# Nanobody substitutions against a Paenibacillus GRAM domain-containing protein

The surface covered by this nanobody ran along the N-terminus and first strand of the target, a GRAM domain-containing protein from Paenibacillus, and extended to a helix near its C-terminus. Every structure and binding outcome described here was computed rather than measured.

Target sequence: MSWIAAQSYYKVERILTGTEMKAVKEPRQMLLYDGHLQTKRRSFPLDEVHDLSFRPMGEEGGILYVHTGHGVYAYTVPEDPAAFIEIFKQHTEAK

Starting nanobody: QVQLVESGGGLVQPGRSLRLSCAASGYISENVARAWYRQAPGKQRELVASILIGVPPEYADSVKGRFTISRDNGKNTVYLQMNSLKPEDTAVYYCNVRVKSYWGQGTQVTVSS

Predicted starting complex, target first:
Amino acid sequence: MSWIAAQSYYKVERILTGTEMKAVKEPRQMLLYDGHLQTKRRSFPLDEVHDLSFRPMGEEGGILYVHTGHGVYAYTVPEDPAAFIEIFKQHTEAK
Amino acid sequence: QVQLVESGGGLVQPGRSLRLSCAASGYISENVARAWYRQAPGKQRELVASILIGVPPEYADSVKGRFTISRDNGKNTVYLQMNSLKPEDTAVYYCNVRVKSYWGQGTQVTVSS
Repeated sequence: MSWIAAQSYYKVERILTGTEMKAVKEPRQMLLYDGHLQTKRRSFPLDEVHDLSFRPMGEEGGILYVHTGHGVYAYTVPEDPAAFIEIFKQHTEAK
Repeated sequence: QVQLVESGGGLVQPGRSLRLSCAASGYISENVARAWYRQAPGKQRELVASILIGVPPEYADSVKGRFTISRDNGKNTVYLQMNSLKPEDTAVYYCNVRVKSYWGQGTQVTVSS
């Protein structure tokens, strides 16, 4: 009972169908909770997240970077995540 | 920038239903959670229900099975359907965009014989 915001991201998977390689976008959600940032494969405690940043690529989307003490994690987003980043910063400043 | 207006409160007998509405004056991203809170006299404001695109709605344990949060296709209005009302549900109900700066003025719900 604590999620605050969501950011859509996706993973491009290459699958073999017969003799044809096919690119399939798998939609996923990044969820901001009170104390952590949740993706499909990873949970980031917010005290370990130093920043969220965005590198635009093309006209609408790009790469959202999660900066942590353990490394930088990249997520392909279909649209500018500026609203999500702002909510993250407001939430982490309120603590 | 965005104004939230709650409506639908009132005085009802126990066991009856009310439907609260929260209208927004501007665009609210579907990626931001919308919520209902309530505050009874002398108590802290508590979260009642939350809605977020692509995620199942969440409810306080005290209202599960009785209350339903929903939103319209335009996403400007969020609703709280409150069934089987109890005296313990008496409070001022506030809607909120789950960012601290966007609150409505509240609507009173009183459940009394």

Residues are numbered sequentially along each chain, without an antibody numbering scheme. At the start, binder N31 and A33 in CDR1 formed backbone hydrogen bonds with target A6 and I4. CDR2 gathered around target W3, while binder V32 and V99 lay against I87 on the target helix. Each candidate was built on and compared with the reference, the best design up to that point.

## S50G+G54N

In the binder's CDR2, S50 rested against target W3, while G54 had no steady contact. The S50G+G54N candidate was set against the starting design, and its predicted binding was superior, making it the reference. G50 only grazed W3, and N54 reached target Q29. Extra room beside the tryptophan or the added contact could have helped, but the substitutions were not separated.

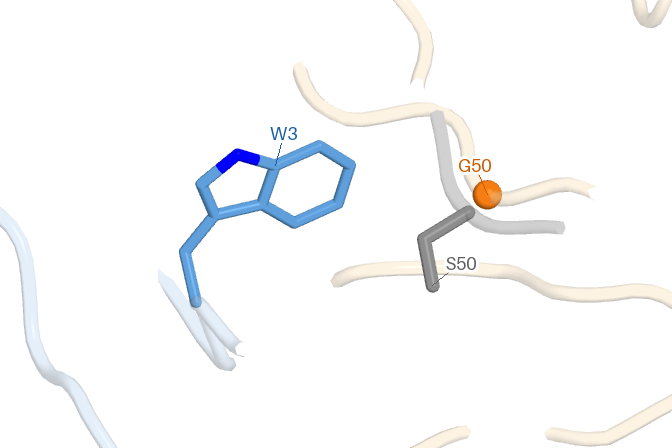
S50G is shown beside target W3, with the old side chain in gray, the new one in orange and target residues in blue. Throughout, dashed lines are the polar contacts of just the one model drawn; the description keeps to bonds found in a majority of the models.

## L52V

Binder L52, also in CDR2, lay against target W3, A5 and A6. The modelled complex with L52V was likely tighter than the reference, and the substitution was kept. Valine retained the same partners. Binder N31 gained a hydrogen bond to the backbone of target A6, while binder N54 lost its packing on Q29. The shorter side chain may have let the binder settle closer to the strand.

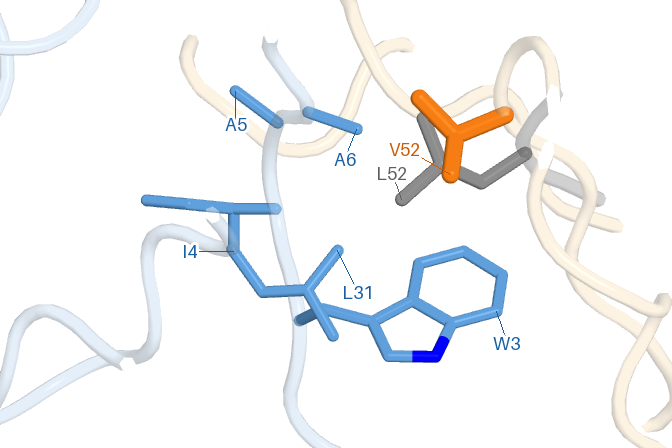
L52V is shown with target W3, I4, A5 and A6.

## N31K

Binder N31 in CDR1 hydrogen-bonded to the backbone of target A6. Tighter binding was computed for N31K, which became the reference. Lysine kept the backbone pairing with A6 and added a salt bridge to target E79, with hydrogen bonds to Q7 and the D80 backbone. Binder R98 also picked up target S2. A long, positively charged side chain probably suited this acidic loop, which asparagine had not reached.

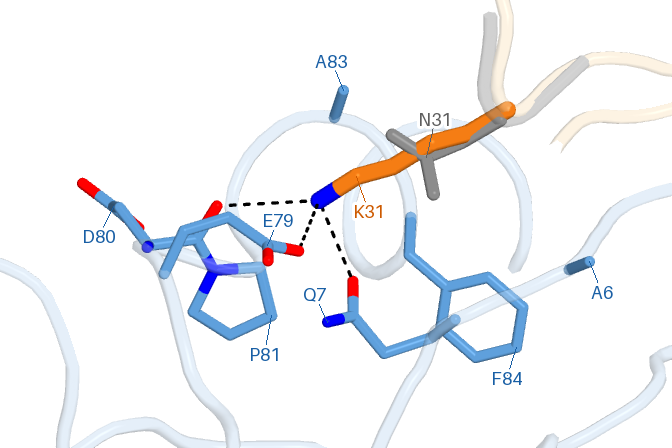
N31K is shown with target A6, Q7, E79 and D80.

## K31N+N54L+K100G

In the reference, binder K31 engaged target Q7, E79 and D80, binder N54 now hydrogen-bonded to S8, and K100 in CDR3 brushed Q90. Predicted binding of K31N+N54L+K100G was inferior, and it was dropped. N31 bonded only to A6, L54 traded a hydrogen bond for packing on target A6, Q7, S8 and Q29, and G100 made no steady contact. Undoing N31K was the likeliest cost, though the other substitutions may have contributed.

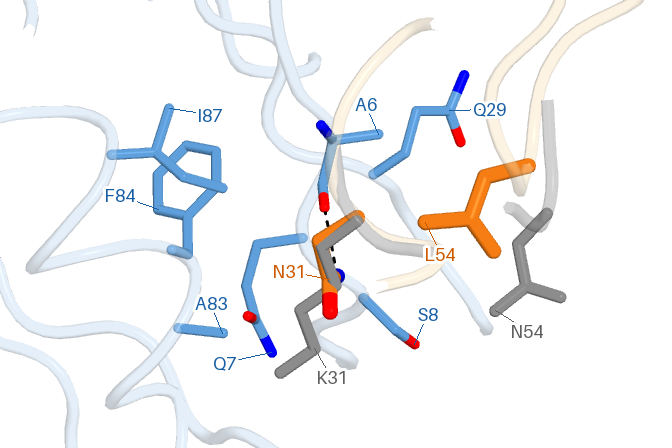
K31N and N54L are shown with target A6, Q7, S8 and Q29.

## V55L+K100L

Binder V55 in CDR2 sat against target W3 and Q29, and binder K100 only skimmed Q90. With V55L+K100L, the predicted complex was likely looser, so the reference stood. L55 extended to target L31, while L100 remained peripheral. The contacts did not explain the decline.

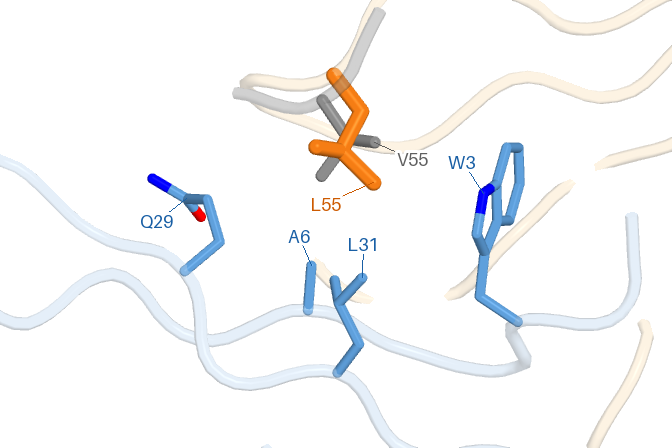
V55L is shown with target W3, Q29 and L31.

## I51R+R98K

Binder I51 in CDR2 scarcely met target W3. R98 in CDR3 lay on target S2 and I4 and hydrogen-bonded to the W3 backbone. Computed binding for I51R+R98K was essentially unaltered, and neither substitution was kept. R51 stayed marginal, K98 retained only I4, and binder E58 gained a hydrogen bond to the target M1 backbone. The extra contacts of R98 seemed dispensable, unless compensation hid their loss.

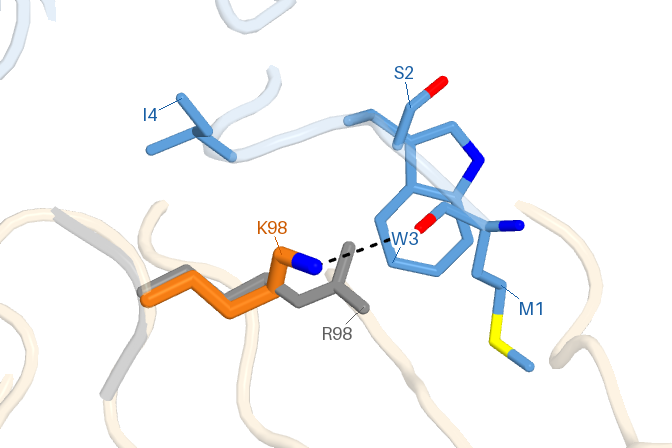
R98K is shown with target S2, W3 and I4.

## K31Y+I51Q+V99L

Binder K31 held the salt bridge to target E79, binder I51 grazed W3, and V99 in CDR3 contacted target I4 and I87. K31Y+I51Q+V99L was far inferior to the reference in predicted binding and was discarded. It could not be placed reliably on the target, so its contacts were unknown. Replacing the lysine with a bulky, neutral ring was a plausible but unisolated cause.

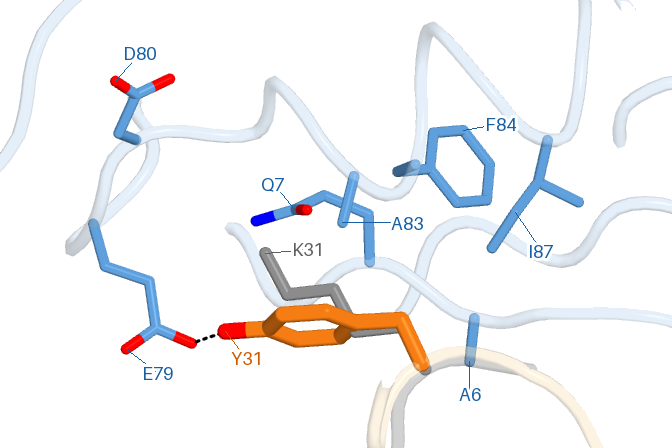
K31Y is shown with target A6, Q7, E79 and D80.

## V99L+K100G+S101N

In CDR3, binder V99 touched target I4 and I87, K100 skirted target Q90, and S101 had no steady partner. The complex bearing V99L+K100G+S101N was predicted to be tighter, and this candidate became the reference. L99 kept both partners and reached Q90 and H91 on the target helix. G100 and N101 offered little or no contact, while binder E58 gained a hydrogen bond to the target M1 backbone. Leucine probably filled the space between strand and helix more fully, although its neighbors could have altered the loop's shape.

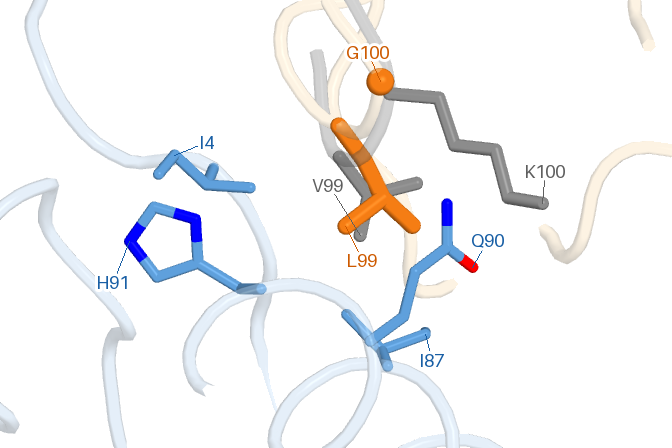
V99L and K100G are shown with target I4, I87, Q90 and H91.

## K31N+L99I

Binder K31 bonded to target A6, Q7 and E79, while binder L99 spanned I4, I87, Q90 and H91. Weaker binding was computed for K31N+L99I, and it was set aside. I99 met the same residues as leucine, but N31 lost Q7 and E79. This again pointed to the lysine's polar contacts, without excluding a poorer fit for isoleucine.

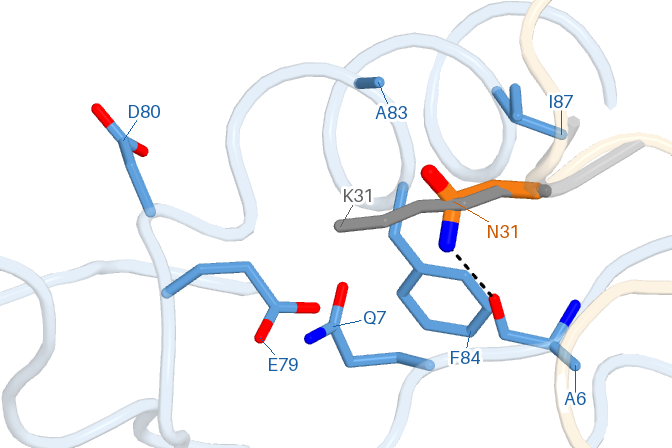
K31N is shown with target A6, Q7 and E79.

## K31R

Binder K31 paired with the backbone of target A6 and directed its side chain toward Q7 and E79. Against the reference, K31R had inferior predicted binding and was not kept. Arginine preserved those interactions and also leaned on target F84. Positive charge alone was therefore insufficient; the broader guanidinium group may have fitted less well than lysine's compact amine.

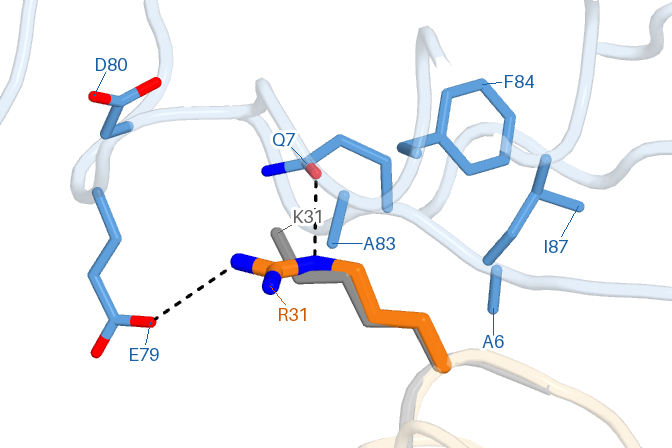
K31R is shown with target Q7, E79 and F84.

## I53S+L99V

Binder I53 in CDR2 lightly touched target A6 and Q29, and binder L99 reached from I4 to the helix. The modelled I53S+L99V complex was likely much looser, leaving the reference in place. V99 lost target Q90 and H91, and S53 remained peripheral. Binder N54 lost its hydrogen bond to target S8, though binder K31 regained the D80 backbone. Reduced helix coverage and a disturbed CDR2 could both have mattered.

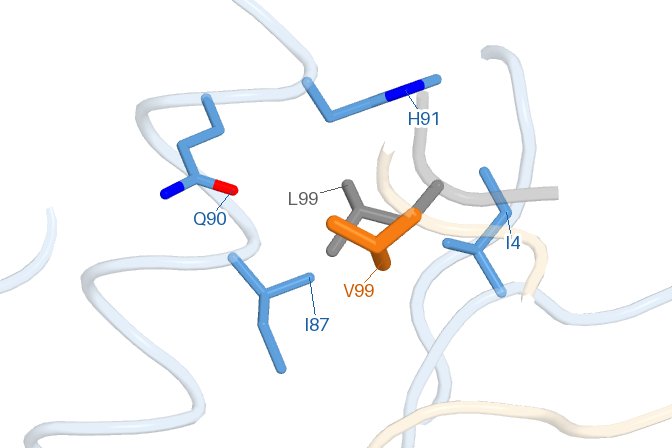
L99V is shown with target I4, I87, Q90 and H91.

## G50S+V52L+L99I

Binder G50 grazed target M1 and W3, binder V52 covered W3, A5 and A6, and binder L99 met I4 and the helix. G50S+V52L+L99I gave weaker computed binding and was dropped. L52 and I99 kept the same partners. S50 packed on W3 and hydrogen-bonded to target S2, and binder R98 bonded to the W3 backbone. However, framework L47 lost target M1, binder E58 lost its hydrogen bond to M1, and binder V55 lost Q29. The larger CDR2 side chains may have displaced these surrounding contacts.

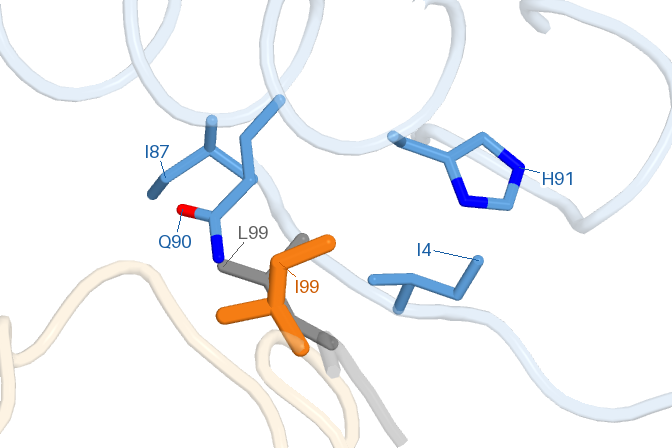
L99I is shown with target I4, I87, Q90 and H91.

## R98P

Binder R98 now rested on target M1 and I4. Predicted binding of R98P was indistinguishable from the reference, so arginine stayed. Proline only brushed M1, W3 and I4. Tolerance of such different chemistry suggested that this side chain contributed little overall.

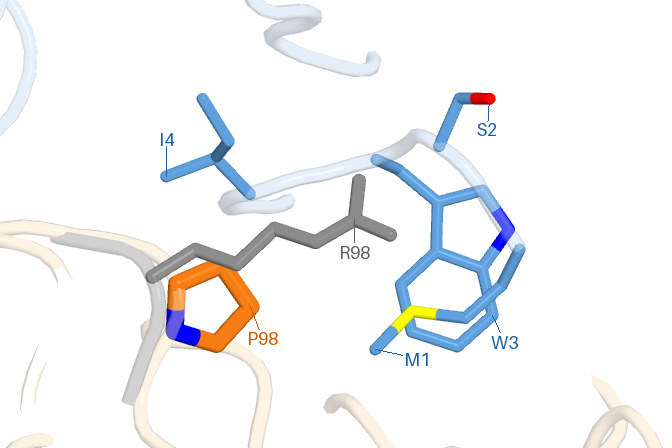
R98P is shown with target M1, W3 and I4.

## S29G+V32E+E58K

In CDR1, binder S29 skimmed target A83 and I87, and V32 pressed on I87. In CDR2, E58 lay against target M1 and W3 and hydrogen-bonded to the M1 backbone. The predicted complex with S29G+V32E+E58K was likely much looser, and the candidate was discarded. G29 had no steady contact, E32 put a charge against hydrophobic I87, and K58 kept W3 but lost M1. Either charged substitution could have been costly.

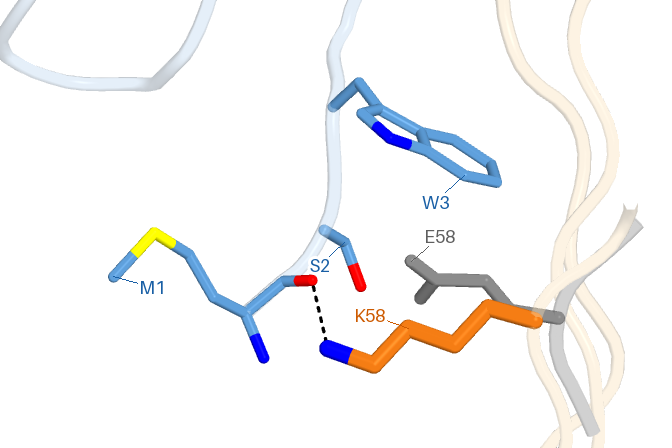
E58K is shown with target M1, S2 and W3.

## I51L

Binder I51 had only slight contact with target W3. Computed binding was essentially unchanged for I51L, which was not adopted. Leucine merely brushed target M1 and W3, consistent with a minor role at the interface.

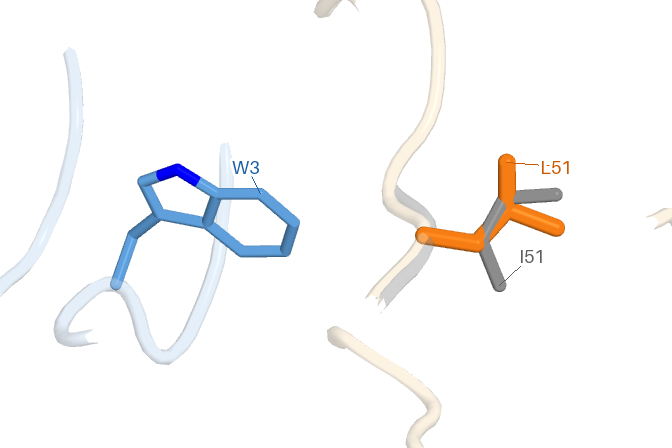
I51L is shown beside target W3.

## A33I+N54T+R98Y

Binder A33 nestled against target W3 and I4 and paired with the I4 backbone. Binder N54 bonded to target S8, and R98 touched target M1 and I4. Predicted binding of A33I+N54T+R98Y was far inferior, so the reference remained. No dependable arrangement of the complex emerged. Isoleucine may have crowded the backbone pairing, but no substitution could be singled out.

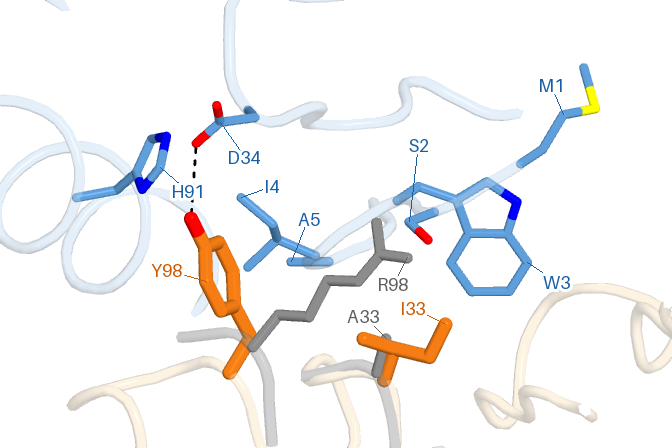
A33I and R98Y are shown with target M1, W3 and I4.

## G50W

Binder G50 made only glancing contact with target M1 and W3. The modelled complex with G50W was likely looser, and glycine was retained. W50 packed on target S2 and W3, and binder R98 hydrogen-bonded to S2, but binder L47 and E58 both lost M1. As in the candidate containing G50S, a side chain here seemed to disturb the target's N-terminus.

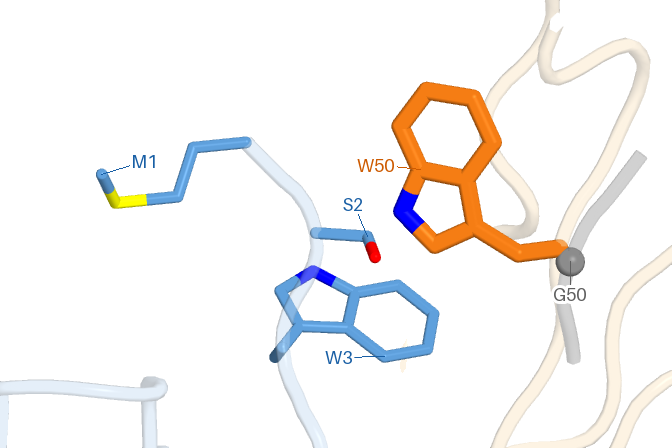
G50W is shown with target M1, S2 and W3.

## The resulting design

The best design carried N31K+S50G+L52V+G54N+V99L+K100G+S101N. Its predicted binding was far stronger than that of the starting nanobody, and its interface was modelled with confidence.

Final nanobody: QVQLVESGGGLVQPGRSLRLSCAASGYISEKVARAWYRQAPGKQRELVAGIVINVPPEYADSVKGRFTISRDNGKNTVYLQMNSLKPEDTAVYYCNVRLGNYWGQGTQVTVSS

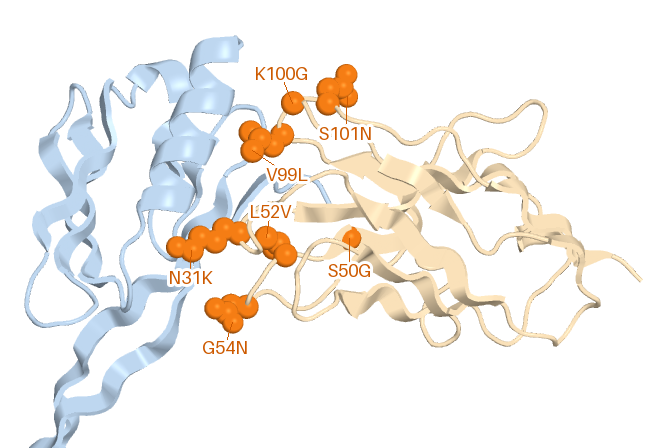
The whole final complex is shown with the target in pale blue, the binder in pale orange and side chains that differ from the start as orange spheres.

## What the predictions favored on this surface

The predictions favored a binder that paired its CDR1 backbone with target I4 and A6. Lysine at binder position 31, reaching target Q7 and E79, outperformed both asparagine and arginine in single substitutions, as valine outperformed leucine at 52. With less isolated support, they favored glycine at 50 beside target W3, asparagine at 54 for target S8, and leucine at 99 between target I4 and the helix residues I87, Q90 and H91.

The best design also kept hydrophobic V32 on target I87, small A33 at the strand, V55 on W3 and Q29, and L47 and E58 around M1. Binder positions 51 and 98 tolerated some variation without predicted gain. The predictions argued against bulk at 50 and, more tentatively, against enlarging 33, placing a charge at 32 or reversing the charge at 58. Additional contacts were not enough on their own: the favored side chains left room around target W3 and preserved the interactions on either side of it.